Engineer: The target is an acyl dehydratase from Actinomycetes.

Target sequence: MPIDADAAKALEFDEFSVDVERGRLKFFAQAIGQTDPVFSDLDAAQAAGHRDIPAPPTFLFSLGLEAAEPFGYLDDLGIDLRFILHGGQEFDYRAPIYAGDTITLRERIVDVYSKRGGGLEFLVKRTEYLRGEELVGTATSTIVVRHPEGAAA

Starting binder: YKMKAYYAIPLGPDPDYDEEEDQEAFDEDADEDDETSEEDKEEILRSLQIFAAYMRLRWALSQ

Modelled complex:
Amino acid sequence: MPIDADAAKALEFDEFSVDVERGRLKFFAQAIGQTDPVFSDLDAAQAAGHRDIPAPPTFLFSLGLEAAEPFGYLDDLGIDLRFILHGGQEFDYRAPIYAGDTITLRERIVDVYSKRGGGLEFLVKRTEYLRGEELVGTATSTIVVRHPEGAAA
Amino acid sequence: YKMKAYYAIPLGPDPDYDEEEDQEAFDEDADEDDETSEEDKEEILRSLQIFAAYMRLRWALSQ
């Protein structure tokens, strides 16, 4: 079944907030192989001029996993999770995020399109990250549904 | 400040996965004005690999 583009764009995502913690930042830095002590050691971060440990830019990606059902919107659209890929990831950073911040996520589907005669369907989700009322960044993720036989029936 | 990368990273157990063929579909979406450094693209890739591992675990646990 092809993705219903109007239904996808009409999805309402529950807003939620996440507290950024030093331990979580340290673990994330280790997981991605970031060895600069600025991202894991408070003394190093403050010596470099930061008010606390800064998040690496891609840390934003991990915040969406705190949702109650991080992938529930795919089921709502009838998407078979067996055949999905993550294809594109874009970040737009407006301000640094630090340990101690509370970040609110607002998500929406901004586009649905296809390639290869419907054999690949693209679902584009944009997340806004807010500290209070300040937009500190956005992420745009492209999820791809693969239909190996080219049929979107 | 912007970072972007386009990698075809499977999130589910697709038996017909073709890394090279699937990647080509995303090369068409690449922005020619992309100034993202190779270091930043590598950070994105590492983050996506962690995300994919999380998805595969969630899938395995839901079986």

All structures and outcomes here are computed, not measured.

The first round makes the binder edits D14L and D29T. What happens?

Analyst: Predicted affinity is about unchanged. In the binder's loop, L14 trades a salt bridge with target R146 for contact with target L85 and a backbone hydrogen bond to target R82. On the first helix, T29 loses polar bonds to target Y113 and K115, though it still touches K115. Gains and losses may cancel. The start remains the running best.

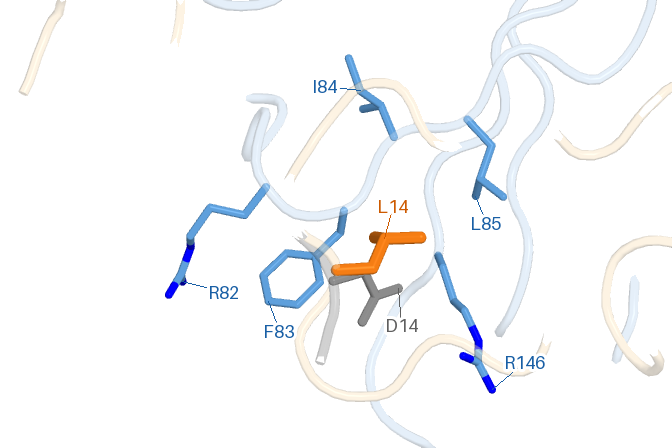
D14L near target R82, F83, L85 and R146, with the old side chain gray, the new one orange and target residues blue. These views use one predicted model apiece and draw its polar contacts as dashes; the text goes by what most predictions agree on, which may be fewer bonds.

Engineer: What about K2Q with Y17I?

Analyst: The prediction comes out level, so neither is kept. Binder strand position 2 still rests against target D92, and loop position 17 against target L85. Both contacts seem to tolerate a different side chain.

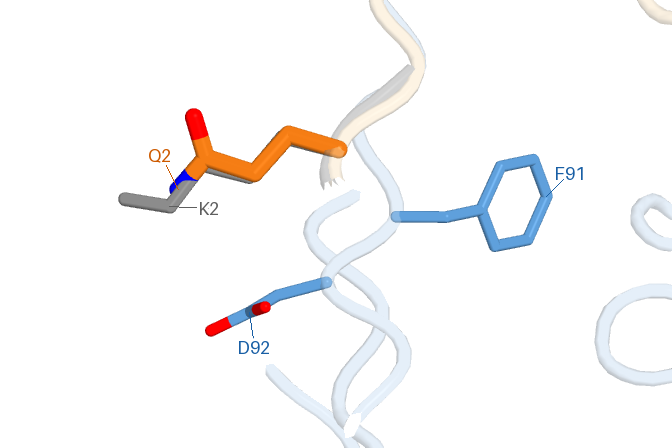
K2Q beside target F91 and D92.

Engineer: And Y7R with D16S?

Analyst: Predicted affinity holds steady, and the start stays. Binder strand position 7 bonds to target G87 through its backbone, which arginine can do as well as tyrosine. In the loop, S16 loses a backbone hydrogen bond to target R146 at no evident cost.

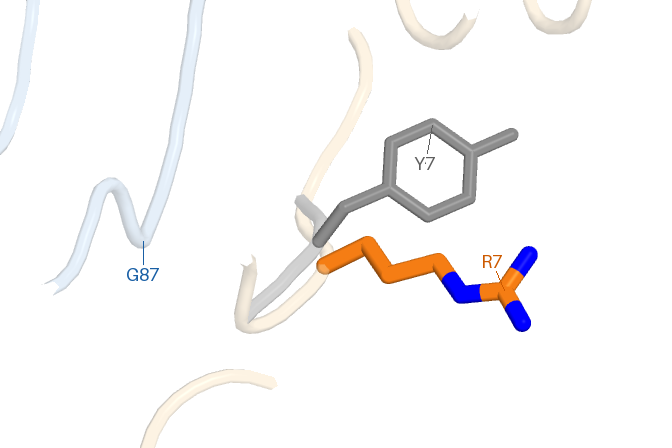
Y7R beside target G87.

Engineer: How do M3V and K4R fare?

Analyst: They finish about even with the start and are dropped. On the binder's strand, V3 keeps its backbone bond to target F91 and leans on that residue instead of target P57 and Y93. R4 adds a salt bridge to target E90, without a net benefit for the pair.

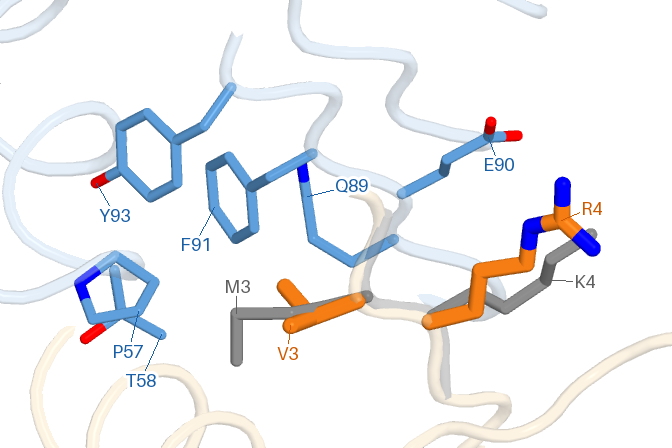
M3V and K4R among target P57, E90, F91 and Y93.

Engineer: What do Y7S and D14G do?

Analyst: The prediction hardly moves, so the start remains. Binder S7 preserves the backbone bond to target G87. G14 gives up contact with target F83 and the salt bridge to target R146, suggesting that the aspartate side chain is dispensable in this design.

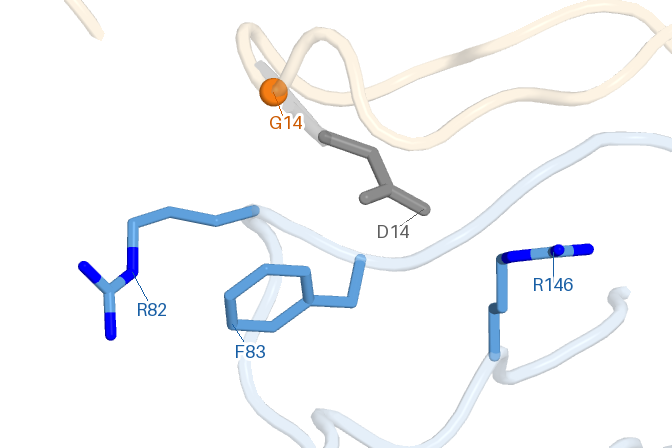
D14G near target R82, F83 and R146.

Engineer: Next come A5L and F26V.

Analyst: Predicted affinity increases greatly, and both edits enter the running best. Binder L5 keeps the strand's backbone bond to target Q89. On the first helix, V26 still meets target G87 but no longer reaches target F122 or V144. Nearby, binder E28 gains a salt bridge to target R116, and binder D29 settles against target Y113. A smaller residue may let the helix sit better, and leucine generally suits a strand better than alanine, but neither edit is tested alone.

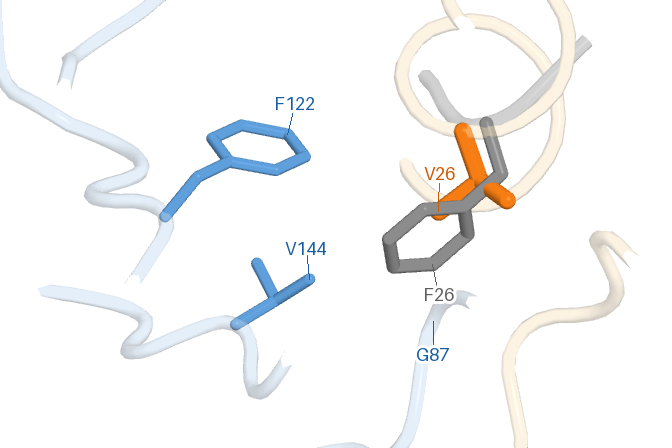
F26V with target G87, F122 and V144.

Engineer: What follows from Y1R and S47L?

Analyst: This pair comes out far ahead in the prediction and is carried forward. On the binder's second helix, S47 makes a hydrogen bond to target T58, whereas L47 lies against target F28, T58 and F61. Filling that largely nonpolar patch plausibly outweighs the lost bond. At the strand's tip, R1 keeps its backbone bond to target Y93 and shifts its packing to target P57, so it may contribute too.

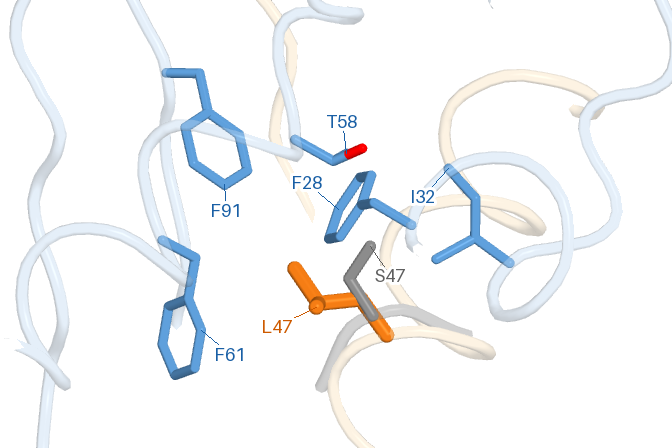
S47L among target F28, T58 and F61.

Engineer: How about M3E and E24Y?

Analyst: Predicted affinity decreases, and both are dropped. Binder E3 keeps the backbone bond to target F91 and adds a hydrogen bond to target Y93, but leaves target P57. Y24, on the first helix, finds no lasting contact, and the glutamate it replaces only grazes target R116. A charge in methionine's fairly nonpolar surroundings is the likelier cause.

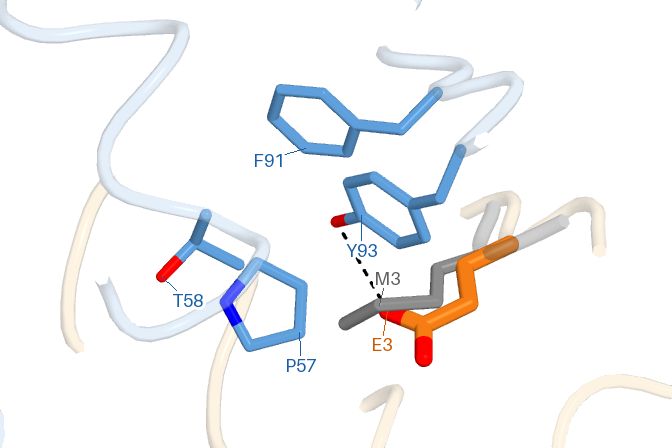
M3E near target P57, F91 and Y93.

Engineer: And Y7I together with I44V?

Analyst: They tie with the running best, which stays. Binder I7 retains the backbone bond to target G87. On the second helix, V44 still reaches target Q89 and F91, so a slightly smaller nonpolar residue appears sufficient.

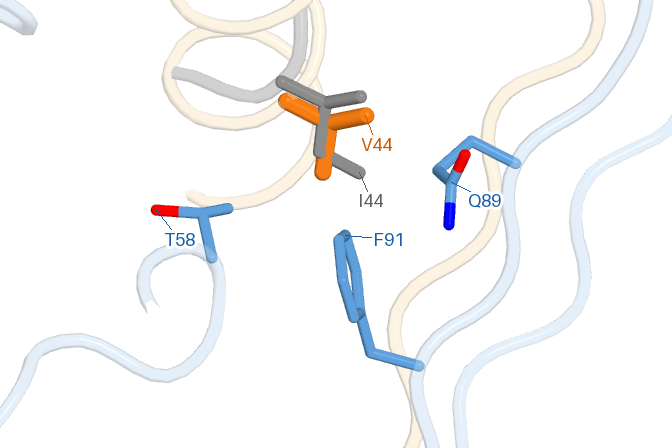
I44V beside target T58, Q89 and F91.

Engineer: What happens with Y6N and L47A?

Analyst: The design falls far behind in the prediction and is set aside. Binder A47 touches target T58 but cannot reach target F28 or F61. On the strand, N6 loses tyrosine's packing against target G88 and E90, along with its hydrogen bond to E90. Either loss could matter.

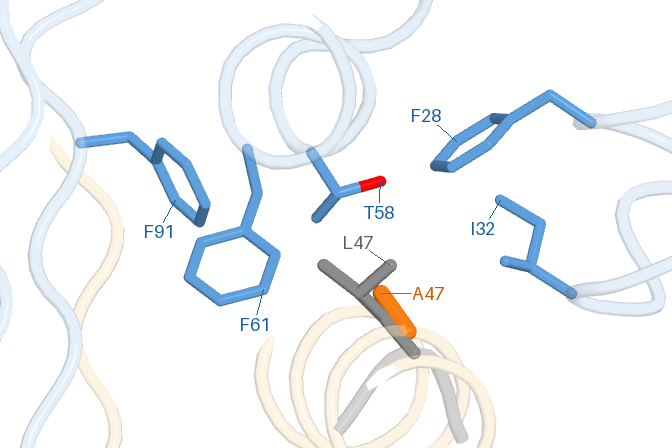
L47A among target F28, T58 and F61.

Engineer: What about Y6R and Y7K?

Analyst: Predicted affinity stays much the same, and neither is adopted. Binder R6 still covers target G88 and forms a salt bridge with target E90, plausibly standing in for tyrosine. K7 loses the backbone bond to target G87, which the pair appears to tolerate.

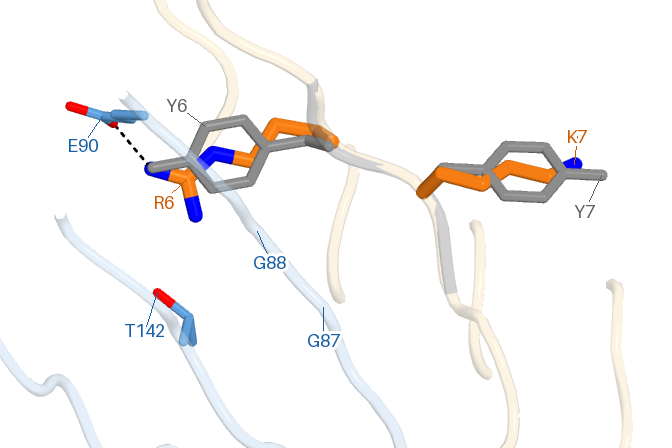
Y6R and Y7K along target G87, G88 and E90.

Engineer: The next round pairs D22V with F51Y.

Analyst: Predicted affinity increases, making this the running best. On the binder's first helix, V22 gives up a salt bridge to target R146 and touches target L120 as well as L85, a sensible setting for a nonpolar side chain. Binder D14 and D16 pick up backbone hydrogen bonds to that arginine. On the second helix, Y51 meets target F61 and F71 just as phenylalanine does, so the contacts point more toward D22V, without isolating it.

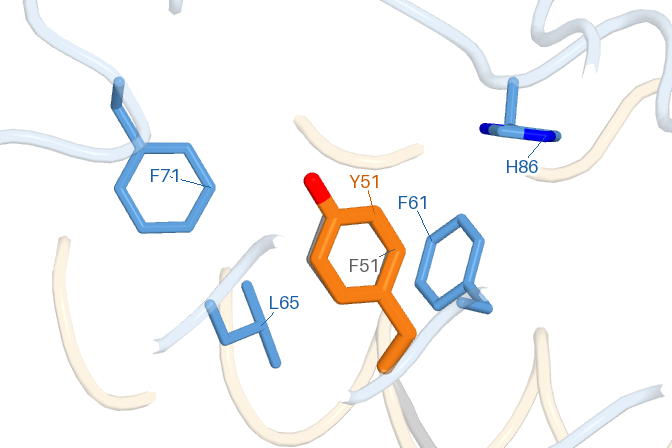
F51Y among target F61, L65, F71 and H86.

Engineer: How do D14W and E21Q compare?

Analyst: They come out behind in the prediction and are discarded. Binder W14 loses the backbone bond to target R82, the contact with target F83 and the salt bridge to target R146. Q21, on the first helix, gains contact with target R116. Since earlier rounds tolerate leucine and glycine at 14, tryptophan's bulk is a better suspect than the missing charge, though Q21 may share the blame.

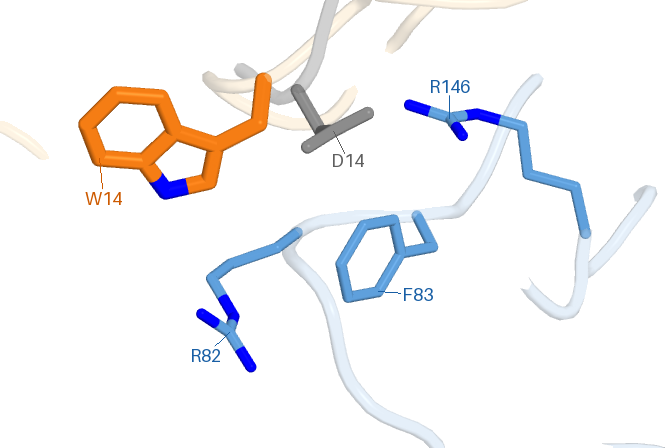
D14W near target R82, F83 and R146.

Engineer: And A8W with L11W?

Analyst: Predicted affinity decreases sharply, so the running best stands. In the binder's loop, W8 gains contact with target L85, while W11 leaves that residue and reaches target I143. Binder P10 and V22 also lose their hold on target L85. The large rings may displace a loop that already fits closely.

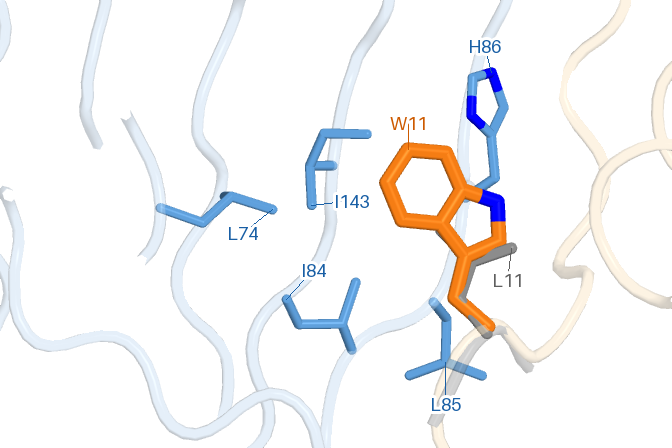
L11W with target I84, L85, H86 and I143.

Engineer: What do V26I and Y51F give?

Analyst: The prediction is essentially level, and neither is kept. Binder I26 adds contact with target V144, and F51 stays against target F61 and F71. This suggests that the hydroxyl at 51 matters little, and supports D22V as the source of the earlier gain.

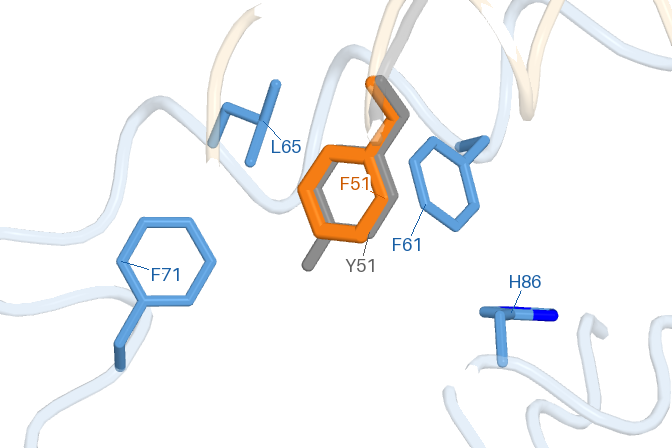
Y51F among target F61, L65, F71 and H86.

Engineer: What about I9V and Y51E?

Analyst: That design comes out behind in the prediction and is dropped. Binder V9 keeps the loop's backbone bond to target H86. E51 still touches target F61 and F71 and even hydrogen-bonds to target H86, but a carboxylate beside aromatic rings probably pays a price for shedding water. Binder R58 also loses contact with target F71.

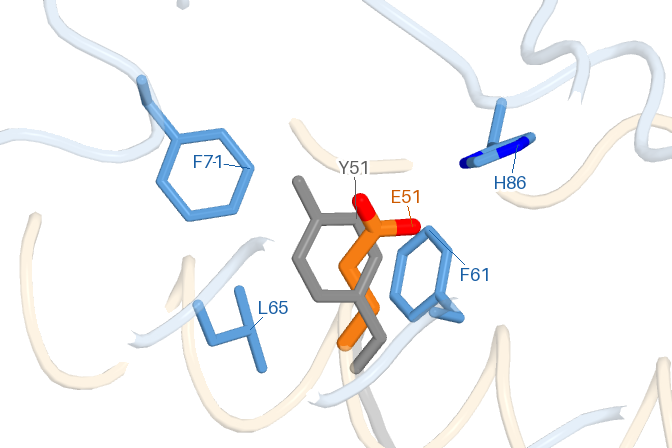
Y51E near target F61, F71 and H86.

Engineer: How does Y6R do alongside L11I?

Analyst: Predicted affinity shows no real change, leaving the running best in place. Binder R6 again pairs with target E90 and adds a hydrogen bond to target T142. I11 preserves leucine's contacts with target I84, L85 and H86, as might be expected from its similar size.

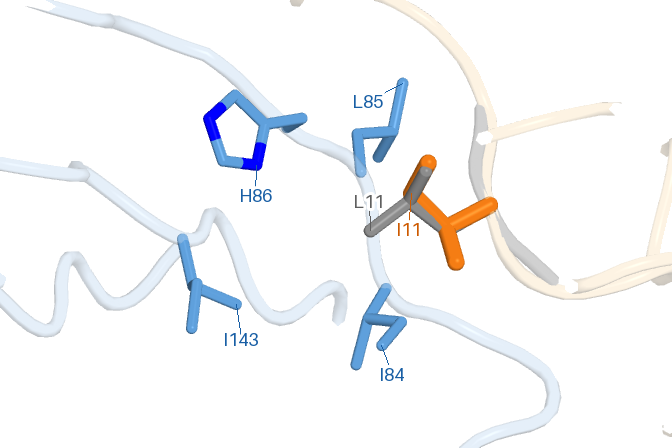
L11I with target I84, L85 and H86.

Engineer: And Y7E with A8P?

Analyst: They come out even in the prediction and are not retained. Binder E7 maintains the backbone bond to target G87, while P8, like alanine, only skims target L85, H86 and G87. Neither side chain seems to do much at the interface.

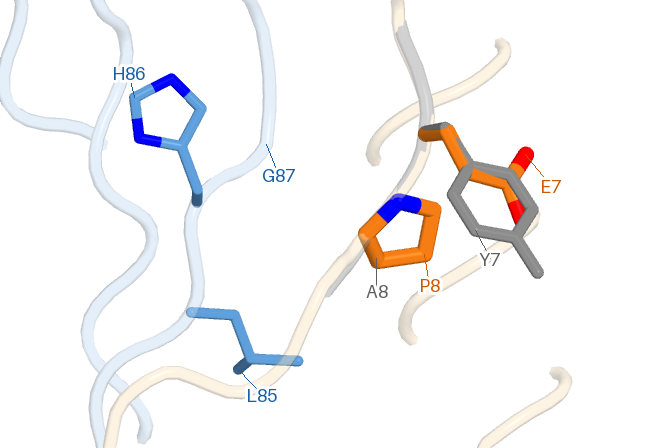
Y7E and A8P along target L85, H86 and G87.

Engineer: What happens with A25L and L47K?

Analyst: Predicted affinity decreases by a large margin, and both are rejected. Binder K47 keeps leucine's neighbors and adds target S62, but places a charge against target F28 and F61, a likely penalty. On the first helix, L25 gains contacts with target K115, R116 and L120, yet binder V22 loses target L85, so crowding there may contribute.

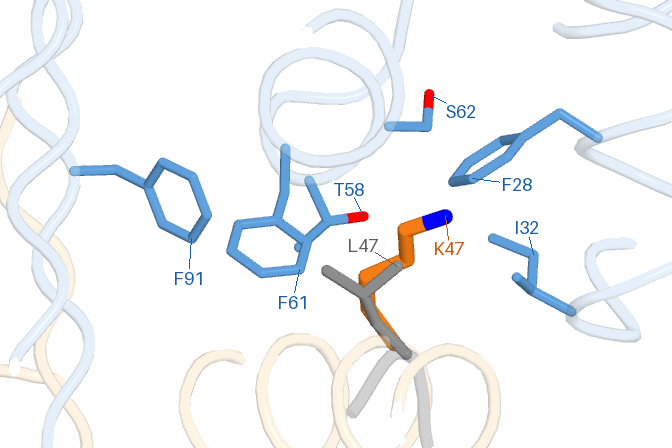
L47K among target F28, T58, F61 and S62.

Engineer: Which design is best overall?

Analyst: The one carrying Y1R, A5L, D22V, F26V, S47L and F51Y. It comes out far ahead of the start in the prediction, with a confidently modelled interface.

Final binder: RKMKLYYAIPLGPDPDYDEEEVQEAVDEDADEDDETSEEDKEEILRLLQIYAAYMRLRWALSQ

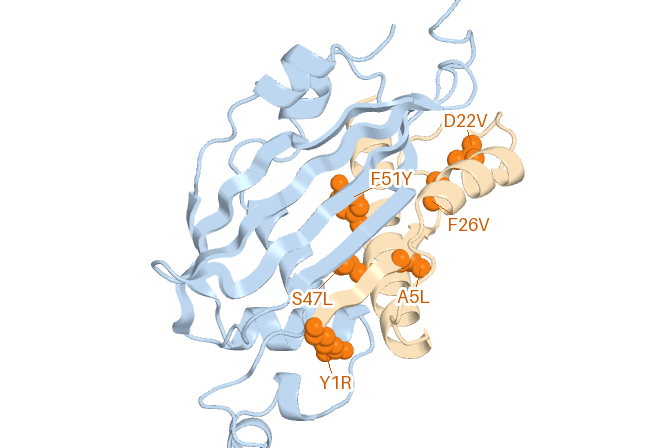
The final complex, with the target pale blue, the binder pale orange and side chains that differ from the start as orange spheres.

Engineer: What does this target want from a binder?

Analyst: The predictions favor a strand and loop whose backbone pairs with the target from R82 to Y93. Binder position 7 accepts varied side chains, while 6 suits tyrosine or arginine reaching target E90. Binder position 3 suits methionine or valine, and 11 leucine or isoleucine.

On the binder's second helix, they favor leucine at 47 against target F28, T58 and F61, and an aromatic ring at 51 against target F61 and F71. On the first helix, they favor valine at 22 beside target L85 and L120, and valine or isoleucine at 26, together with leucine at strand position 5.

Because the edits come in pairs, these preferences are inferences. The predictions argue against charges at binder positions 3, 47 and 51, short side chains at 6 and 47, and tryptophan at loop positions 8, 11 and 14, even when such edits add a new contact.